Researcher: The target is the PB1 domain of auxin-responsive protein IAA9 from Oryza sativa subsp. japonica.

Target sequence: ANYVKVKKEGDAIGRKVDLALHSSYDELAATLARMFPTNDHQGEKKMANDDHGDAAGPVVTYEDGDGDWMLVGDVPWDDFARSVKRLKILG

Starting minibinder: SNKIQEFREQAQRMFRKALKTELKGVKSKKERKKVMEEIMDEFEDVLEENLEEFLEKNGIFDVSKKAIKKIAKEIVKDFEKIIKAAQ

The two are predicted to dock like this:
Amino acid sequence: ANYVKVKKEGDAIGRKVDLALHSSYDELAATLARMFPTNDHQGEKKMANDDHGDAAGPVVTYEDGDGDWMLVGDVPWDDFARSVKRLKILG
Amino acid sequence: SNKIQEFREQAQRMFRKALKTELKGVKSKKERKKVMEEIMDEFEDVLEENLEEFLEKNGIFDVSKKAIKKIAKEIVKDFEKIIKAAQ
């Protein structure tokens, strides 16, 4: 297990993601979409892509080992998984 | 009316949503209990930190660590009531 805390900007409380169960950014994105749905309508599913408006999905950042906030996806997955301290989902 | 109550209500909403999501398709009473306990442990683990961050974001800096722990324990009791209602 490799639990990383994740919090959506604007939410009072966050969740935890087991990165050991993930091997790619696509898998992480799917987990985050399930944990933090952005759809206001109950019963509708909306997959993150670039089909509506300016953003393809929420911007996700992570804190690295130096305390700097970096953009998720900026490095290969294995480097990310070793360095991430926590995640933040931006507005 | 105050920021602590606001956090408490938001934590309950997030907890209920997490239960609904993670219990989807879980049919066995034994497995449902296990999932609910895992979600409870997850939320409990982040409560104090998230409460402190919430208060700081709202300009409240003088709440002691003892008070934070006491409030977090009250919120855990809220979660326990939610779990009992879901069983």

All structures and binding effects here are computed predictions, not measurements.

Will Glu22Asn, in the binder's first helix, let it engage the target more strongly?

Modeller: No, far less strongly, by prediction. Binder Glu22 forms salt bridges with target Arg15 and Arg34, and the mutant has no reliable bound pose. Losing the negative charge is the likely cause. The starting design remains the baseline.

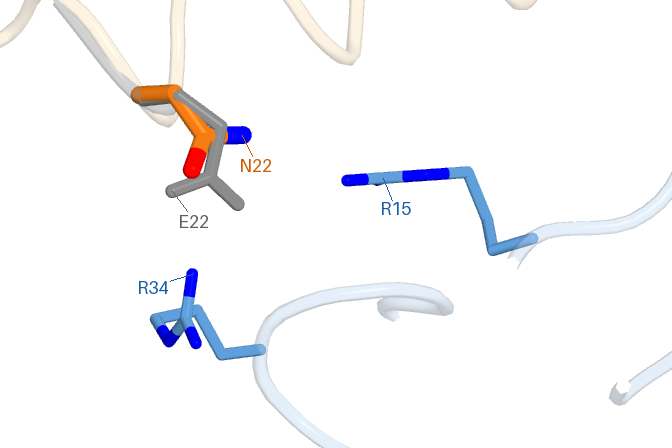
Glu22Asn overlaid on the baseline pose, with the old side chain gray, the new one orange, and target Arg15 and Arg34 blue. In every panel, a dashed line is a polar contact in that particular model; the text goes by what most predictions agree on, which may be fewer bonds.

Researcher: Does Val46Ala, in the second helix, compromise recognition of the target?

Modeller: No, predicted recognition is essentially unaffected. Valine rests against target Lys5, Ile13 and Lys16, whereas alanine only grazes Ile13. Binder Asp45 loses its salt bridge to target Lys16, while binder Asn50 gains a hydrogen bond to target Lys7, perhaps compensating. The baseline keeps valine.

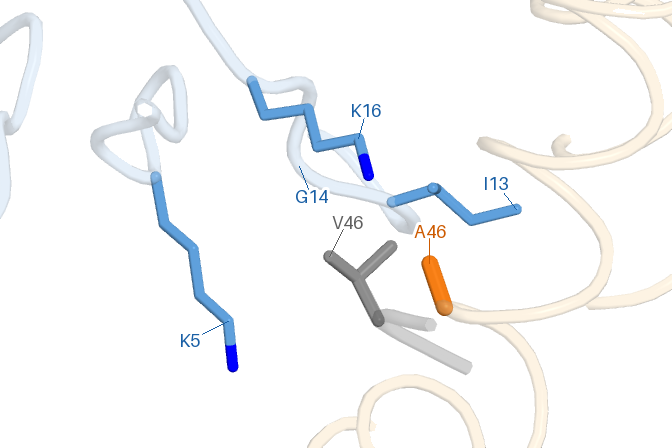
Val46Ala with target Lys5, Ile13, Gly14 and Lys16.

Researcher: Is binding increased, decreased or unchanged by Glu22Leu?

Modeller: Greatly decreased, in the prediction. Leucine cannot replace glutamate's salt bridges to target Arg15 and Arg34, and no convincing complex emerges. Hydrophobic bulk seems a poor substitute for charge here.

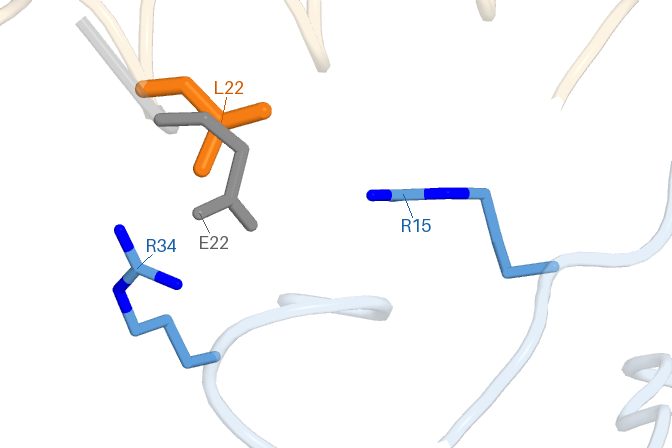
Glu22Leu with target Arg15 and Arg34.

Researcher: Will Ala18Trp, in the first helix, strengthen engagement?

Modeller: No, it is expected to weaken it. Binder Ala18 just brushes target Arg15. A large ring may crowd that arginine, though the mutant's placement is too uncertain to tell.

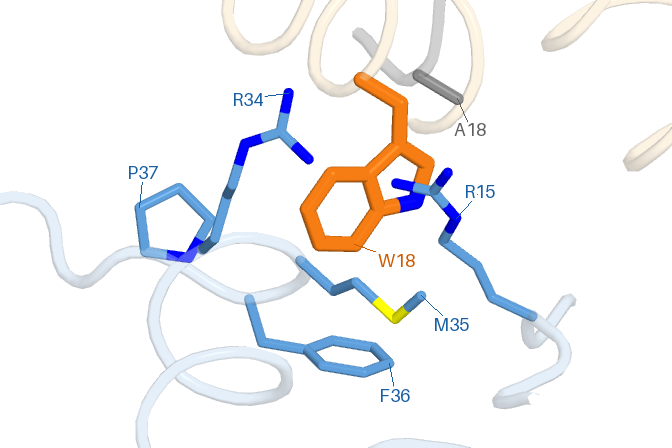
Ala18Trp with target Arg15, Arg34, Met35, Phe36 and Pro37.

Researcher: Does Glu49Leu, in the second helix, compromise recognition?

Modeller: Yes, modelled recognition suffers. Binder Glu49 pairs with Lys5 on a target strand. Leucine cannot form that salt bridge, which may be why the mutant lacks a dependable pose.

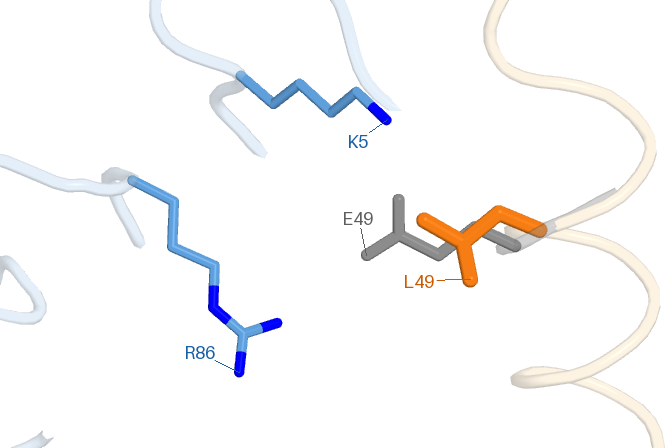
Glu49Leu with target Lys5 and Arg86.

Researcher: How would you classify the effect of Glu22Tyr on binding?

Modeller: As a predicted decrease, though milder than with asparagine or leucine. Tyrosine also removes the charge that pairs with target Arg15 and Arg34. With no trustworthy pose, contacts cannot explain the smaller penalty.

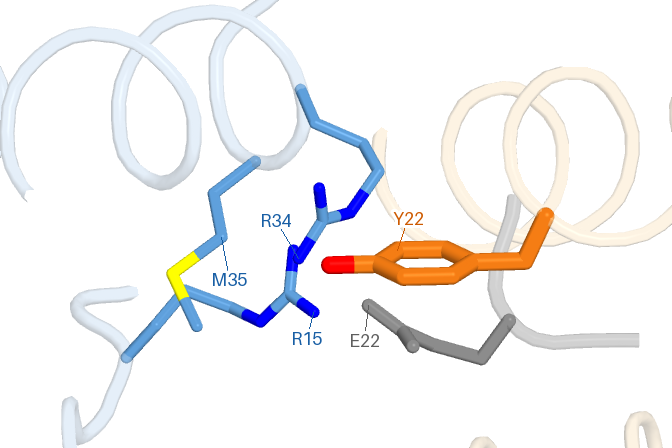
Glu22Tyr with target Arg15, Arg34 and Met35.

Researcher: Will Gln10Tyr, in the first helix, give a stronger hold on the target?

Modeller: No, the computed hold is much weaker. Binder Gln10 lies against Ala12 in a target loop. A rigid aromatic ring may fit poorly there, but its contacts are unresolved.

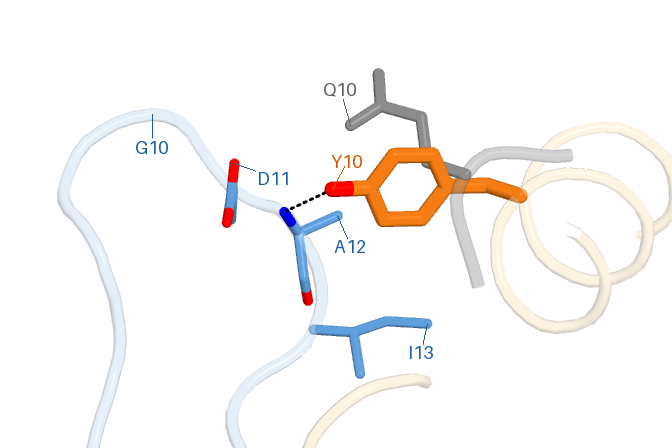
Gln10Tyr with target Gly10, Asp11, Ala12 and Ile13.

Researcher: Does Glu42Arg, in the second helix, impair recognition?

Modeller: Yes, severely, according to the prediction. Binder Glu42 sits against target Arg15 and Lys16, forming a salt bridge with the arginine and a hydrogen bond to the lysine's backbone. The mutant cannot be placed reliably, plausibly because its new positive charge repels both.

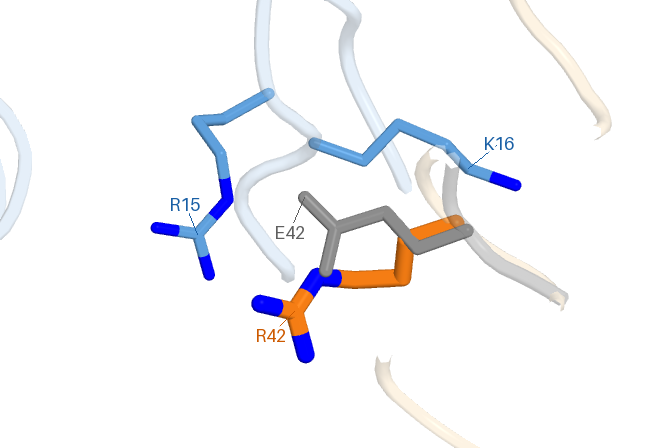
Glu42Arg overlaid on the baseline pose, with target Arg15 and Lys16.

Researcher: Does Glu49Arg increase binding, decrease it or leave it unchanged?

Modeller: Predicted binding decreases sharply. The salt bridge to target Lys5 is no longer possible, and no clear pose results. Leucine only removed the attraction, while arginine probably adds repulsion, which would fit its larger penalty.

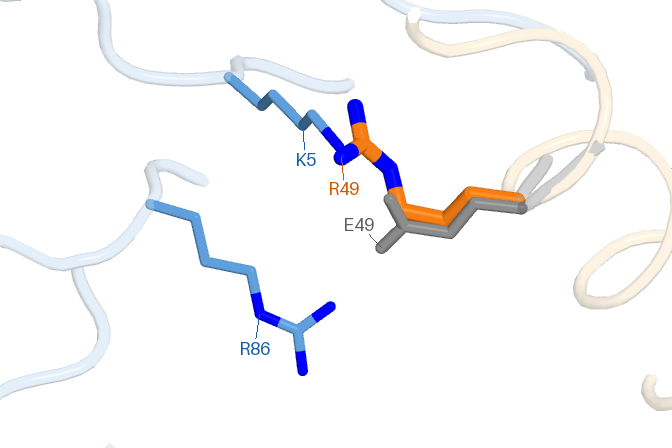
Glu49Arg overlaid on the baseline pose, with target Lys5 and Arg86.

Researcher: Will Phe43Leu, in the second helix, let the binder engage more strongly?

Modeller: No, modelled engagement is far weaker. Binder Phe43 presses against target Ile13 and Arg15, and the mutant's docking is uncertain. Leucine is also hydrophobic, so the ring's size or flat shape seems to matter.

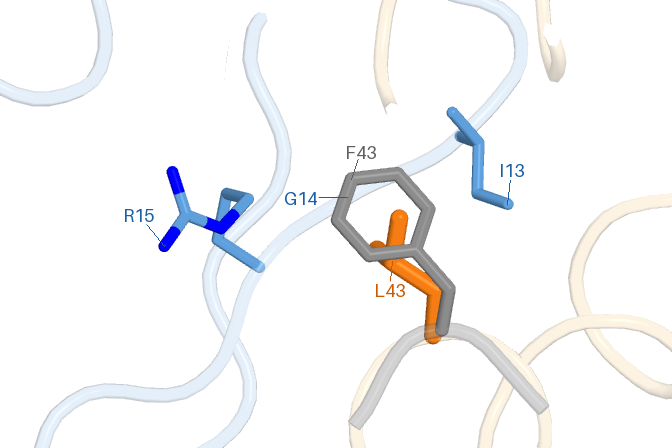
Phe43Leu overlaid on the baseline pose, with target Ile13, Gly14 and Arg15.

Researcher: Is recognition compromised by Ala18Leu?

Modeller: Yes, a large loss is predicted. Alanine's light touch on target Arg15 gives way to a poorly defined complex. Both larger residues fare worse here, suggesting limited room, although size alone does not explain why leucine costs more than tryptophan.

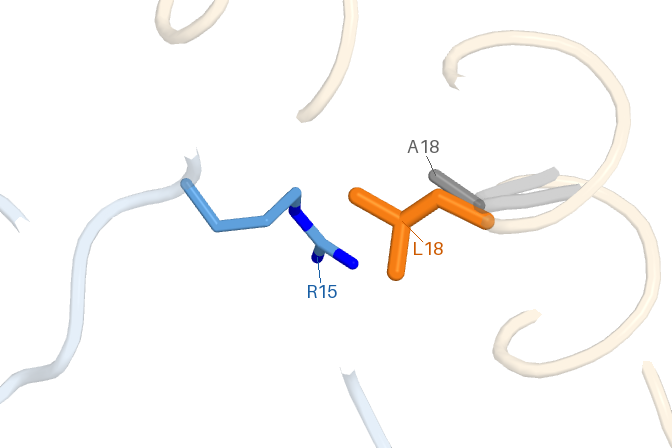
Ala18Leu overlaid on the baseline pose, with target Arg15.

Researcher: How do you classify binding with Phe7Arg, in the first helix?

Modeller: Greatly decreased, as computed. Binder Phe7 covers target Ala12, and arginine yields no credible pose. That nonpolar spot on the loop probably suits a ring better than a flexible, charged side chain.

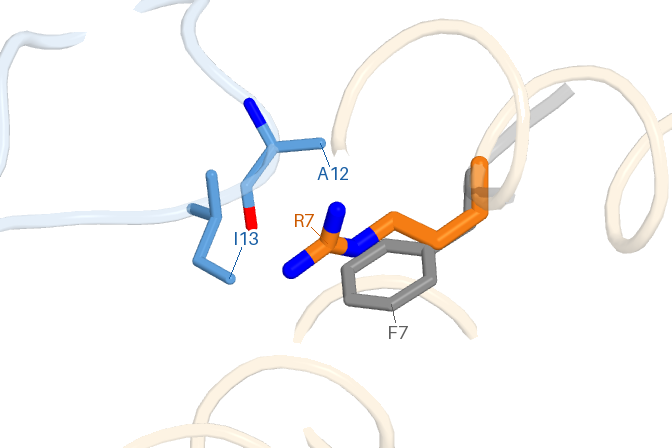
Phe7Arg overlaid on the baseline pose, with target Ala12 and Ile13.

Researcher: Will Glu22Asp let the binder engage the target more strongly?

Modeller: Yes, far more strongly, by prediction. Aspartate keeps the salt bridge to target Arg15 but gives up the one to Arg34. Binder Ala18 now settles against target Arg15, while binder Phe43 loses contact with it. Aspartate carries the same charge on a shorter side chain, so it may hold the arginine closer to the first helix, though the contacts alone do not explain so large a gain. This mutant becomes the baseline.

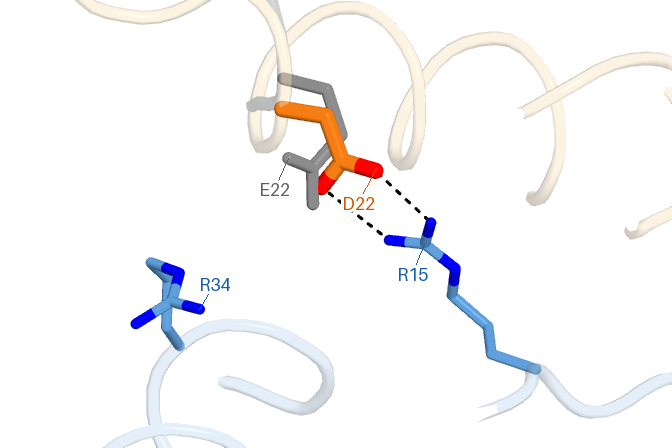
Glu22Asp with target Arg15 and Arg34.

Researcher: On that baseline, does Phe43Asp compromise recognition?

Modeller: Yes, predicted recognition falls steeply. The ring's contact with target Ile13 disappears, and the binder shifts, with aspartate forming a salt bridge to target Lys5. Binder Gln10 gains a hydrogen bond to the backbone of target Gly10, and binder Met14 meets target Asp11 and Ala12. However, binder Phe7 leaves target Ile13, and binder Glu42 loses its packing and salt bridge with target Arg15. The new contacts apparently cannot repay those losses.

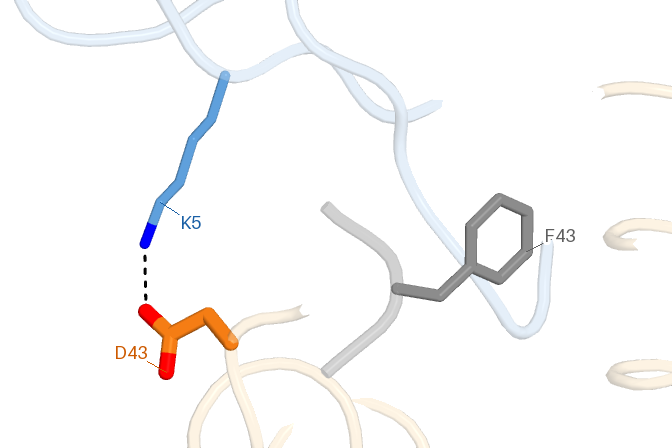
Phe43Asp with target Lys5, the baseline binder overlaid on the mutant's pose.

Researcher: Is binding increased, decreased or unchanged with Phe7Gln?

Modeller: Much decreased, in the model. In the baseline, binder Phe7 contacts target Ala12 and Ile13, while glutamine leaves the pose in doubt. Together with the arginine result, this suggests a need for nonpolar surface here.

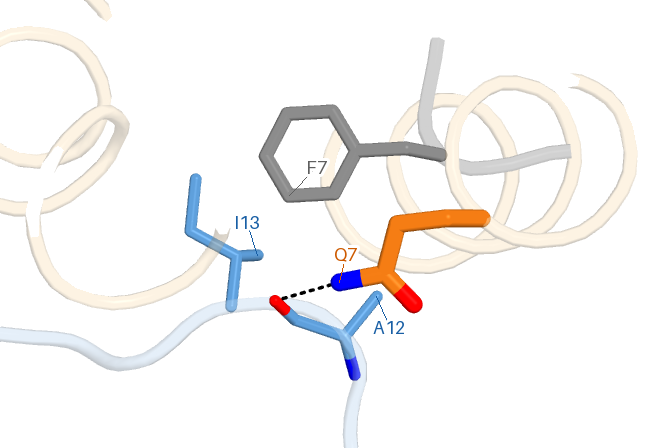
Phe7Gln with target Ala12 and Ile13.

Researcher: Will Glu42Val strengthen engagement?

Modeller: No, it is expected to weaken it greatly. Valine's side chain can supply neither the salt bridge to target Arg15 nor the hydrogen bond to the backbone of target Lys16, and no reliable complex appears. Since neutral and positive replacements both fare badly, the carboxylate itself probably matters.

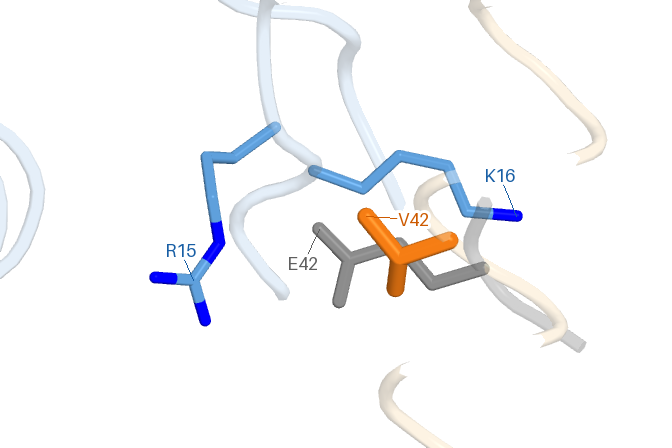
Glu42Val with target Arg15 and Lys16.

Researcher: Does Val46Leu compromise recognition?

Modeller: No, predicted recognition improves. Leucine keeps valine's contacts with target Lys5, Ile13 and Lys16 and also reaches Arg15. Binder Ala11 now meets target Ile13, and binder Phe43 regains target Arg15, although binder Lys57 comes near the like-charged target Lys7. Trimming valine to alanine made little difference, so the benefit may come from leucine's longer reach. This substitution joins the baseline.

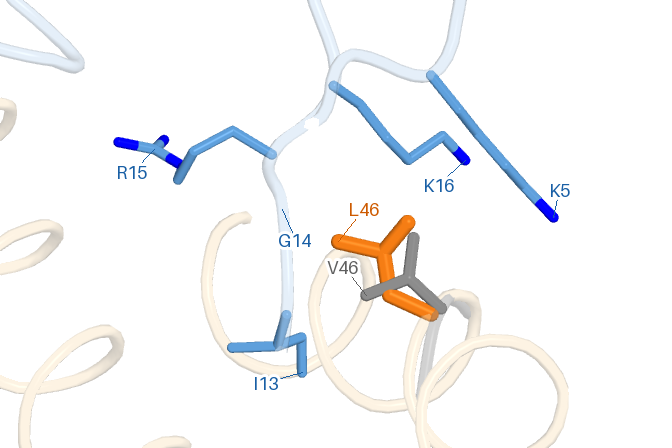
Val46Leu with target Lys5, Ile13, Gly14, Arg15 and Lys16.

Researcher: Which design is best overall?

Modeller: The one carrying Glu22Asp and Val46Leu, predicted to bind far better than the start, with a confidently modelled interface.

Its sequence: SNKIQEFREQAQRMFRKALKTDLKGVKSKKERKKVMEEIMDEFEDLLEENLEEFLEKNGIFDVSKKAIKKIAKEIVKDFEKIIKAAQ

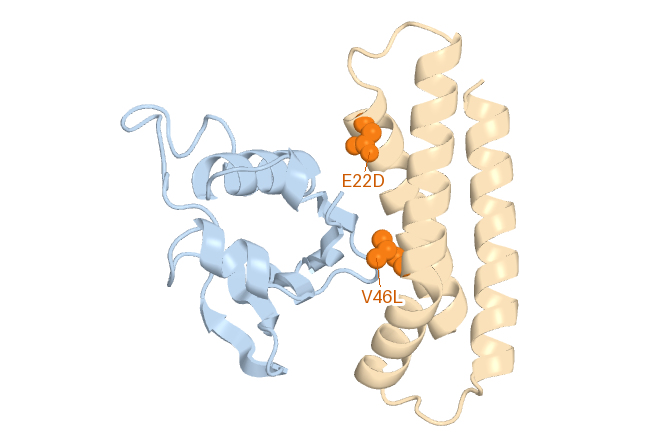
The final complex, with the target pale blue, the binder pale orange, and binder Asp22 and Leu46 as orange spheres.

Researcher: What does this target want from a binder?

Modeller: The predictions favor a hydrophobic patch bordered by acidic side chains. Binder Phe7, Ala11, Met14, Phe43, Leu46, Leu47 and Phe54 cover the target loop at Ala12 and Ile13. Among the residues compared, phenylalanine is preferred at binder positions 7 and 43, leucine at 46, glutamine at 10 and a small alanine at 18.

Around that patch, binder Asp22 and Glu42 pair with target Arg15, and binder Glu49 with target Lys5, with the shorter acid favored at 22. Binder Asp45 and Glu53 pair with target Lys16 and Lys7, and binder Asn50 hydrogen-bonds to the backbone of target Gly14, though no substitution probes those positions.

The predictions disfavor removing the negative charge at binder positions 22, 42 or 49, adding bulk at 10 or 18, and giving up the rings at 7 or 43, even in exchange for a new salt bridge.